Biochemist: An aspartate sits in a loop amid the helices of this site, with an arginine nearby. The target is an HTH tetR-type domain-containing protein and the binder is a nanobody, numbered sequentially rather than by an antibody scheme.

The target sequence is: MGRRRAFDEDEVVRAAVELFGGRSYDGVSIDDLVNHLGVHRNSLYKTFGSKRGLYLVALRRHLADDVRPLAETLAAATDAATALRLVTSADLGLLLLAAAERAPADEEVATEVTTALATVDQAIADALGIPIDLAAALTATALGLRLRGDPGGAGAALTRRLDPLD

The starting nanobody is: QVQLQESGGGLVQAGGSLRLSCAASGRTDDINAMGWFRQAPGKEREFVAAVILIVGKTYNADSVKGRFTISRDNAKNTVSLQMNSLKPEDTAVYYCAAMRKIGNPGTGYDYWGQGTQVTVSS

Modelled complex:
Amino acid sequence: MGRRRAFDEDEVVRAAVELFGGRSYDGVSIDDLVNHLGVHRNSLYKTFGSKRGLYLVALRRHLADDVRPLAETLAAATDAATALRLVTSADLGLLLLAAAERAPADEEVATEVTTALATVDQAIADALGIPIDLAAALTATALGLRLRGDPGGAGAALTRRLDPLD
Amino acid sequence: QVQLQESGGGLVQAGGSLRLSCAASGRTDDINAMGWFRQAPGKEREFVAAVILIVGKTYNADSVKGRFTISRDNAKNTVSLQMNSLKPEDTAVYYCAAMRKIGNPGTGYDYWGQGTQVTVSS
Repeated sequence: MGRRRAFDEDEVVRAAVELFGGRSYDGVSIDDLVNHLGVHRNSLYKTFGSKRGLYLVALRRHLADDVRPLAETLAAATDAATALRLVTSADLGLLLLAAAERAPADEEVATEVTTALATVDQAIADALGIPIDLAAALTATALGLRLRGDPGGAGAALTRRLDPLD
Repeated sequence: QVQLQESGGGLVQAGGSLRLSCAASGRTDDINAMGWFRQAPGKEREFVAAVILIVGKTYNADSVKGRFTISRDNAKNTVSLQMNSLKPEDTAVYYCAAMRKIGNPGTGYDYWGQGTQVTVSS
């Protein structure tokens, strides 16, 4: 490779977001990351300390790059149907895997997940002028619909009952 | 699959304007954001502008802020880039791109057009 480039932390973290988001924490080894990026194992450990350390950095990067822009975009939503559609269309794969896989056993991951979801809930509440508990219910519905693979019918039925609440 | 077709490129004098257009066809119900990137000879491709199709929220790179405006026409599955106050430094191939899952507006695009040349002369 060229001399100006040995180890790019940003590239490693982006690749980690991709791999953990696609294969979960337990599904990705440090060897997988070494092979995917062509970097030395010792460099990864020196920079991140552990697989868990890299995972937390990747999770935080995912939240900053994918979840925070969703919260900003939700400010433009004018009704519950639009808000629901924005959340179901967002790149939230690593957040959802973190919530299901790691948060139950890792308090630091649990805190990151809870904070991220609260940020989304607050963005919906602010955009629609609704109570935070109702916004959280919409968030939960959007996440559930993503897991079912049904972004259309159930969501539309629910939002028809909510739209006059503005 | 989604196909993206750019149009509107060409030669223009510095200070002039051009309007680029990008039409999406195929399975366009999978697209949630569209954007423009550009690549000058010998440089890396760089982000120019993007729009979230559902709500019309836009993003612009700092280098074009105030001069370029992205807009959408969802009925025609098109986005446009109005480029004003063009400078020789804006000379590049401009690529339309589309994103399935909404994330960082500067990365994560799944579909790319062939590009259209914009040349700004002194």

How do they meet?

Structural biologist: All structures and outcomes here are computed predictions, with no laboratory measurement behind them. Your aspartate is target D91. In the binder's CDR3, K101 rests against it, while I102 and N104 make backbone hydrogen bonds to the target. CDR2 lies across target E72, T73, A76, R85 and L86, and N32 in CDR1 hydrogen-bonds to target S89. Each trial is compared with the template, meaning the best design so far.

Biochemist: Does the nanobody bind better with G103Q and N104Y in CDR3?

Structural biologist: No, it is predicted to bind worse. Q103, like the glycine, only grazes target D65, D66 and P69. Y104 leans on target P69 but loses the asparagine's backbone bond to D65. Binder K101 gains a salt bridge to D91, yet I102 loses its backbone bond there, and K57 leaves target T73. The lost backbone bonds may outweigh the gains.

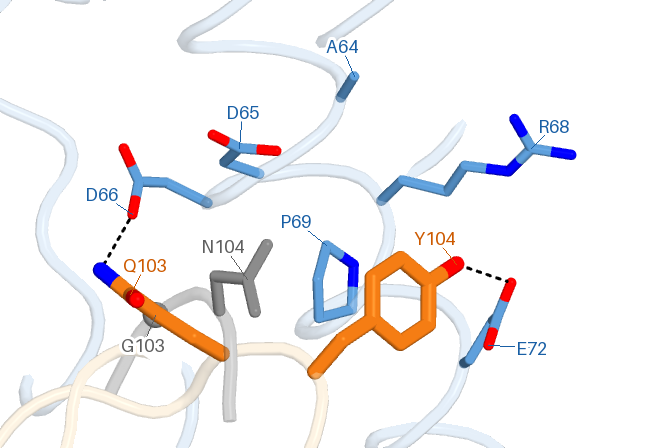
G103Q and N104Y, with old side chains in gray, new ones in orange, and target residues including D65, D66 and P69 in blue. These views use one predicted model apiece and draw its polar contacts as dashes; some don't hold up in repeat predictions, and the text doesn't count them.

Biochemist: Do K101F and I102A make it a weaker binder?

Structural biologist: Yes, far weaker in the prediction. The original pair holds the target loop at S89 and D91, and the variant cannot be placed reliably. Alanine can still make backbone bonds, so perhaps these side chains position the backbone, but I can't separate their effects.

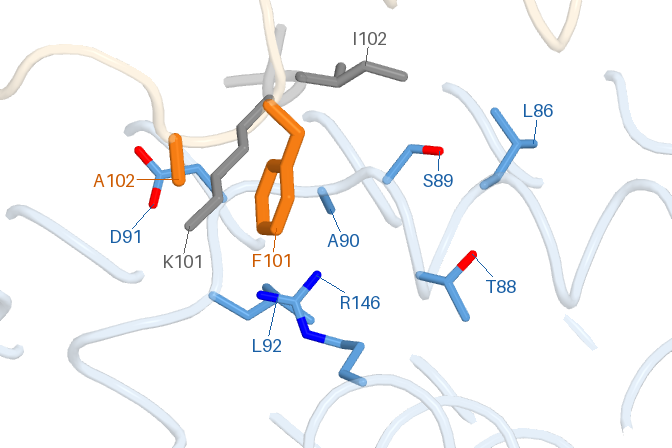
K101F and I102A laid onto the template's pose, near target S89, D91 and R146.

Biochemist: How would you characterise the impact of G103H on the bound state?

Structural biologist: The modelled bound state is about as stable as before. Histidine reaches target D91, which glycine does not, while binder V55 loses contact with target L86. The two may cancel, and the template stays.

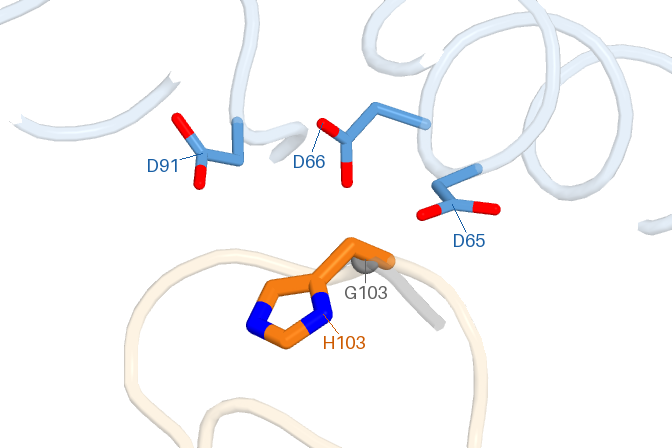
G103H with target D65, D66 and D91.

Biochemist: Do K57S in CDR2 and I102Y in CDR3 improve binding?

Structural biologist: No, they make predicted binding much worse. In the template, K57 lies against target E72 and T73, and I102 against S89. Serine may be too short and tyrosine too bulky, but there is no trustworthy pose to check either idea.

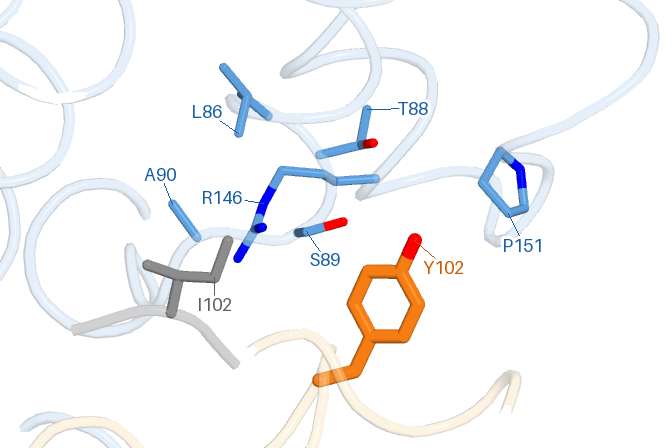
I102Y laid onto the template's pose, near target T88, S89 and R146.

Biochemist: Does it bind better with Y59F in CDR2 and G103R?

Structural biologist: Yes, the prediction is better, and both enter the template. F59 gives up the tyrosine's hydrogen bond to target T73, while R103 settles against target D91 and forms a salt bridge. That charge pairing seems the likelier cause, although this trial doesn't isolate it.

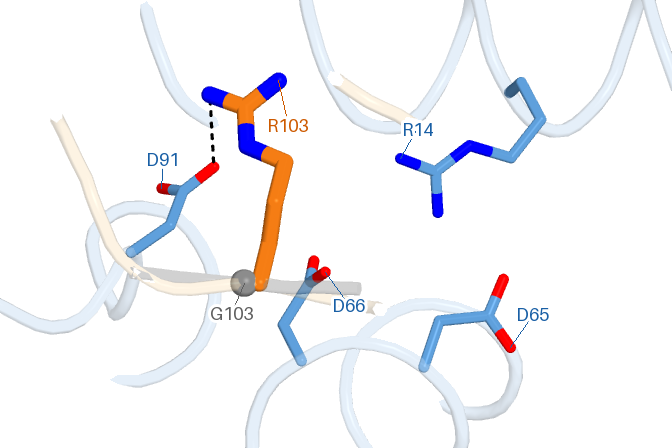
G103R with target D65, D66 and D91.

Biochemist: Do N32F and N104Y weaken this new template?

Structural biologist: Yes, binding is expected to be far weaker. Binder N32 touches target S89, and N104 has backbone pairing and further hydrogen bonding with target D65. With both replaced, no dependable pose emerges. Large rings may fit poorly at these polar contacts.

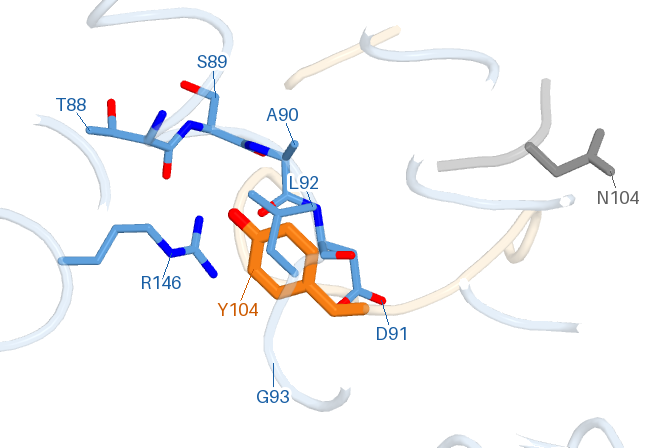
N104Y laid onto the template's pose, with target S89, D91 and R146.

Biochemist: What does N104Q alone do to the bound state?

Structural biologist: It strongly destabilises the modelled complex. Glutamine keeps the amide and adds just one methylene, yet the binder's placement becomes uncertain. I infer that the fit against target D65 leaves little room for a longer side chain.

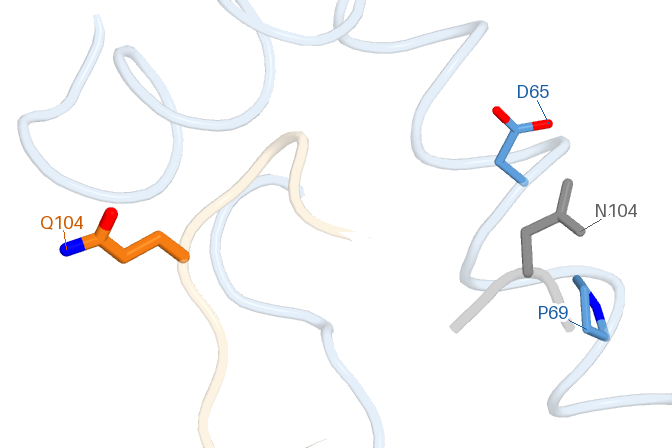
N104Q laid onto the template's pose, beside target D65 and P69.

Biochemist: Do R100Q and N104G, both in CDR3, improve binding?

Structural biologist: Yes, predicted binding improves, and both are carried forward. Position 100 only brushes target S89 either way. G104 keeps the backbone pairing with target D65 and adds a backbone hydrogen bond to D66, while binder F59 now rests on target P69. Glycine may let the loop sit closer, which fits the glutamine and tyrosine results, though R100Q could contribute.

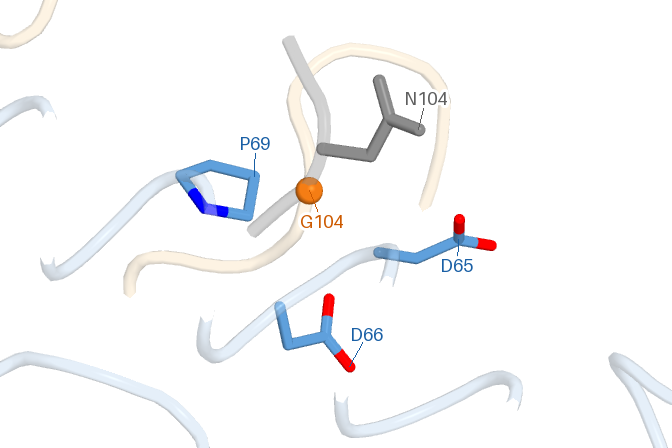
N104G with target D65, D66 and P69.

Biochemist: Is binding better with F59Y and K101L?

Structural biologist: No, it is computed to be worse. The template's F59 touches target P69, and its K101 lies against D91 and hydrogen-bonds to the backbone of target T88. The pose shifts, and neither new residue keeps a steady contact. Lysine may suit this polar loop despite the like charge of target R146 nearby.

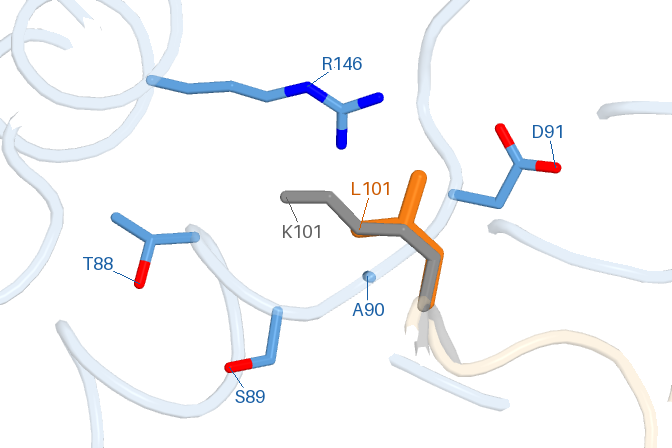
K101L with target T88, D91 and R146.

Biochemist: Does Q100F make it a weaker binder?

Structural biologist: Yes, much weaker by prediction. The pose shifts, but phenylalanine, like glutamine, hardly reaches target S89. The contacts don't explain this result.

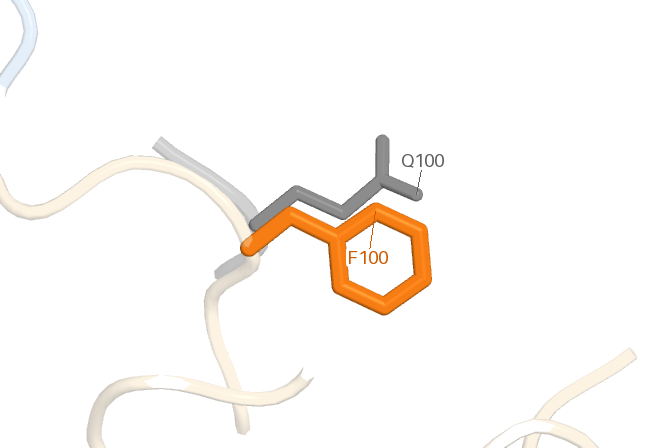
Q100F, with no target residue close enough to be drawn.

Biochemist: How do F59Y and K101I affect the bound state?

Structural biologist: It is predicted to be greatly destabilised. Y59 loses the contact with target P69, and I101 touches S89 and D91 without lysine's bond to T88. Binder D29 and N32 gain hydrogen bonds to target R85, and I54 meets target T82, but G104 loses its bonds to D65 and D66. The gains apparently cannot compensate. Both this trial and the leucine one include F59Y, so position 101 can't take all the blame.

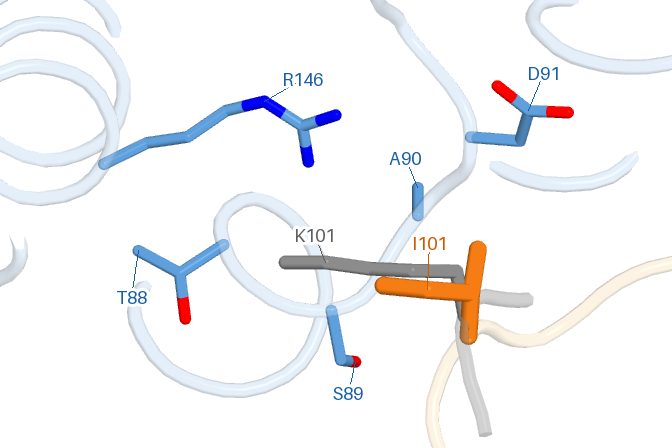
K101I with target S89, D91 and R146.

Biochemist: Do F59S and R103Y improve binding?

Structural biologist: No, they make computed binding far worse. They remove the ring that meets target P69 and the charge that pairs with target D91. Either loss could matter, and the variant has no reliable pose to inspect.

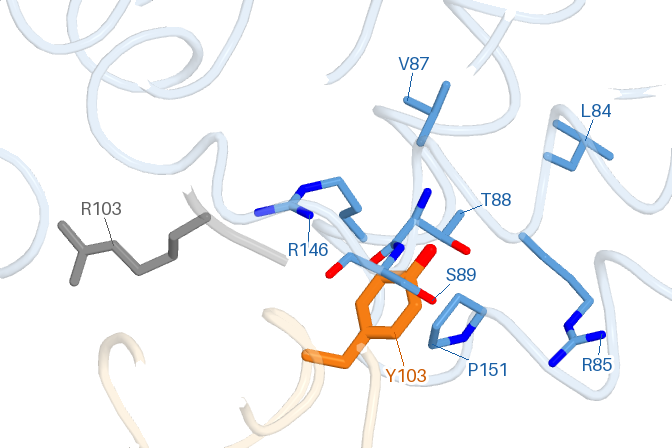
R103Y laid onto the template's pose, with target R85, S89 and R146.

Biochemist: Does the nanobody bind better with G108R in CDR3?

Structural biologist: Yes, it is predicted to bind better, and R108 joins the template. The glycine has no lasting target contact, whereas arginine reaches E18 on a target helix, lying against it and forming a salt bridge. This replacement comes alone, so it earns the credit, probably through that added charge pair.

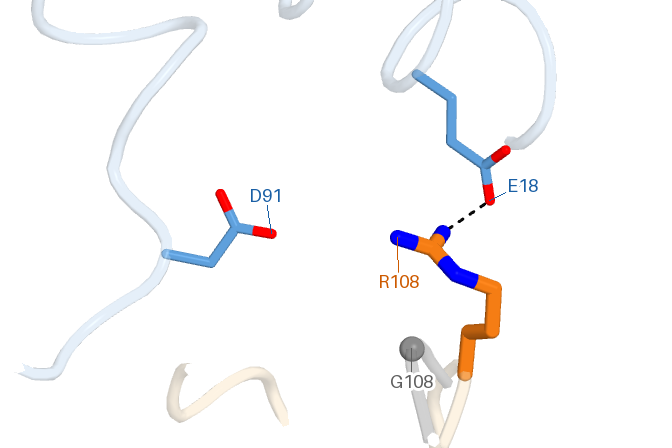
G108R with target E18 and D91.

Biochemist: Does R103W weaken binding?

Structural biologist: Yes, predicted binding falls sharply. Tryptophan cannot reproduce the salt bridge to target D91, and no convincing pose remains. Earlier designs dock with glycine or histidine here, so the ring's bulk may hurt as well as the missing charge.

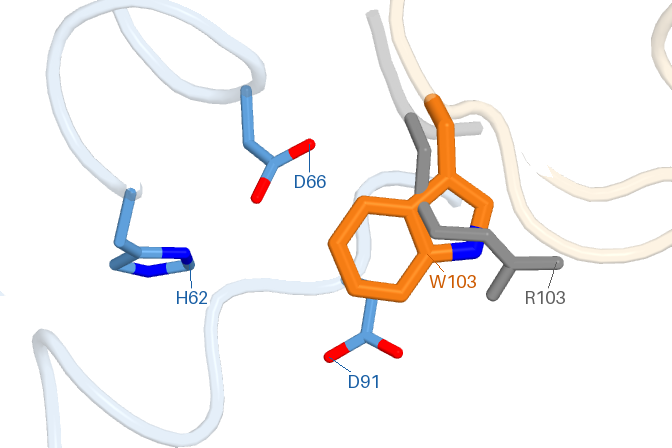
R103W with target H62, D66 and D91.

Biochemist: What is the impact of K57G on the bound state?

Structural biologist: The modelled complex is heavily destabilised. Lysine lies along target E72 and T73, while glycine holds no steady contact. Losing a long, positive side chain beside a glutamate plausibly explains it, and glycine may also loosen CDR2.

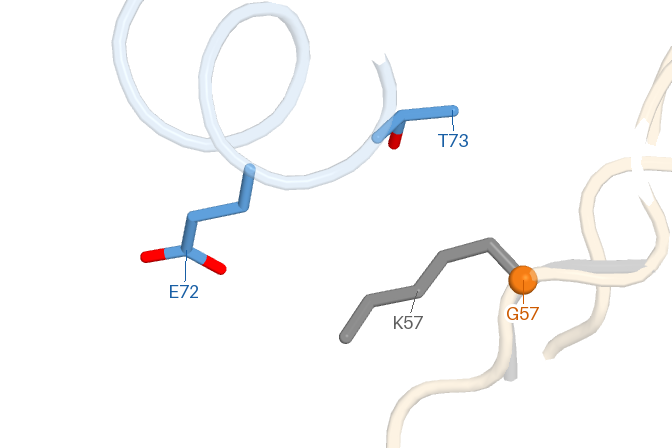
K57G with target E72 and T73.

Biochemist: Which design comes out best overall?

Structural biologist: The one carrying Y59F, R100Q, G103R, N104G and G108R. It is predicted to bind far better than the starting nanobody, with a confidently modelled interface.

Its sequence is: QVQLQESGGGLVQAGGSLRLSCAASGRTDDINAMGWFRQAPGKEREFVAAVILIVGKTFNADSVKGRFTISRDNAKNTVSLQMNSLKPEDTAVYYCAAMQKIRGPGTRYDYWGQGTQVTVSS

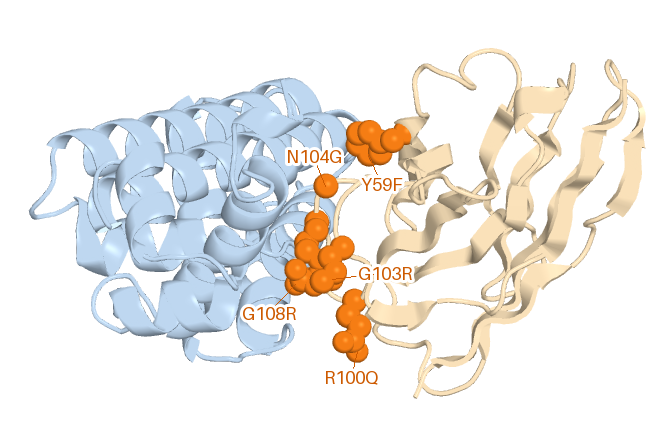
The whole final complex, with the target in pale blue, the binder in pale orange, and side chains that differ from the start as orange spheres.

Biochemist: So what does this target want from a binder?

Structural biologist: The predictions favor long, positive side chains that reach its acidic residues: binder R103 to target D91, R108 to E18, and K57 beside E72. They also favor close backbone pairing, from binder I102 to target S89 and D91, and from a small residue at 104, here glycine, to D65. Nonpolar contacts complete the interface, with binder I52 on target T73, I54 and V55 around L86, and F59 and P105 on P69.

They disfavor glutamine at 104, tryptophan at 103, phenylalanine at 100 and glycine at 57. With less certainty, because the evidence comes from paired replacements, they favor keeping lysine at 101, isoleucine at 102 and phenylalanine at 59, and avoiding tyrosine at 103 or 104.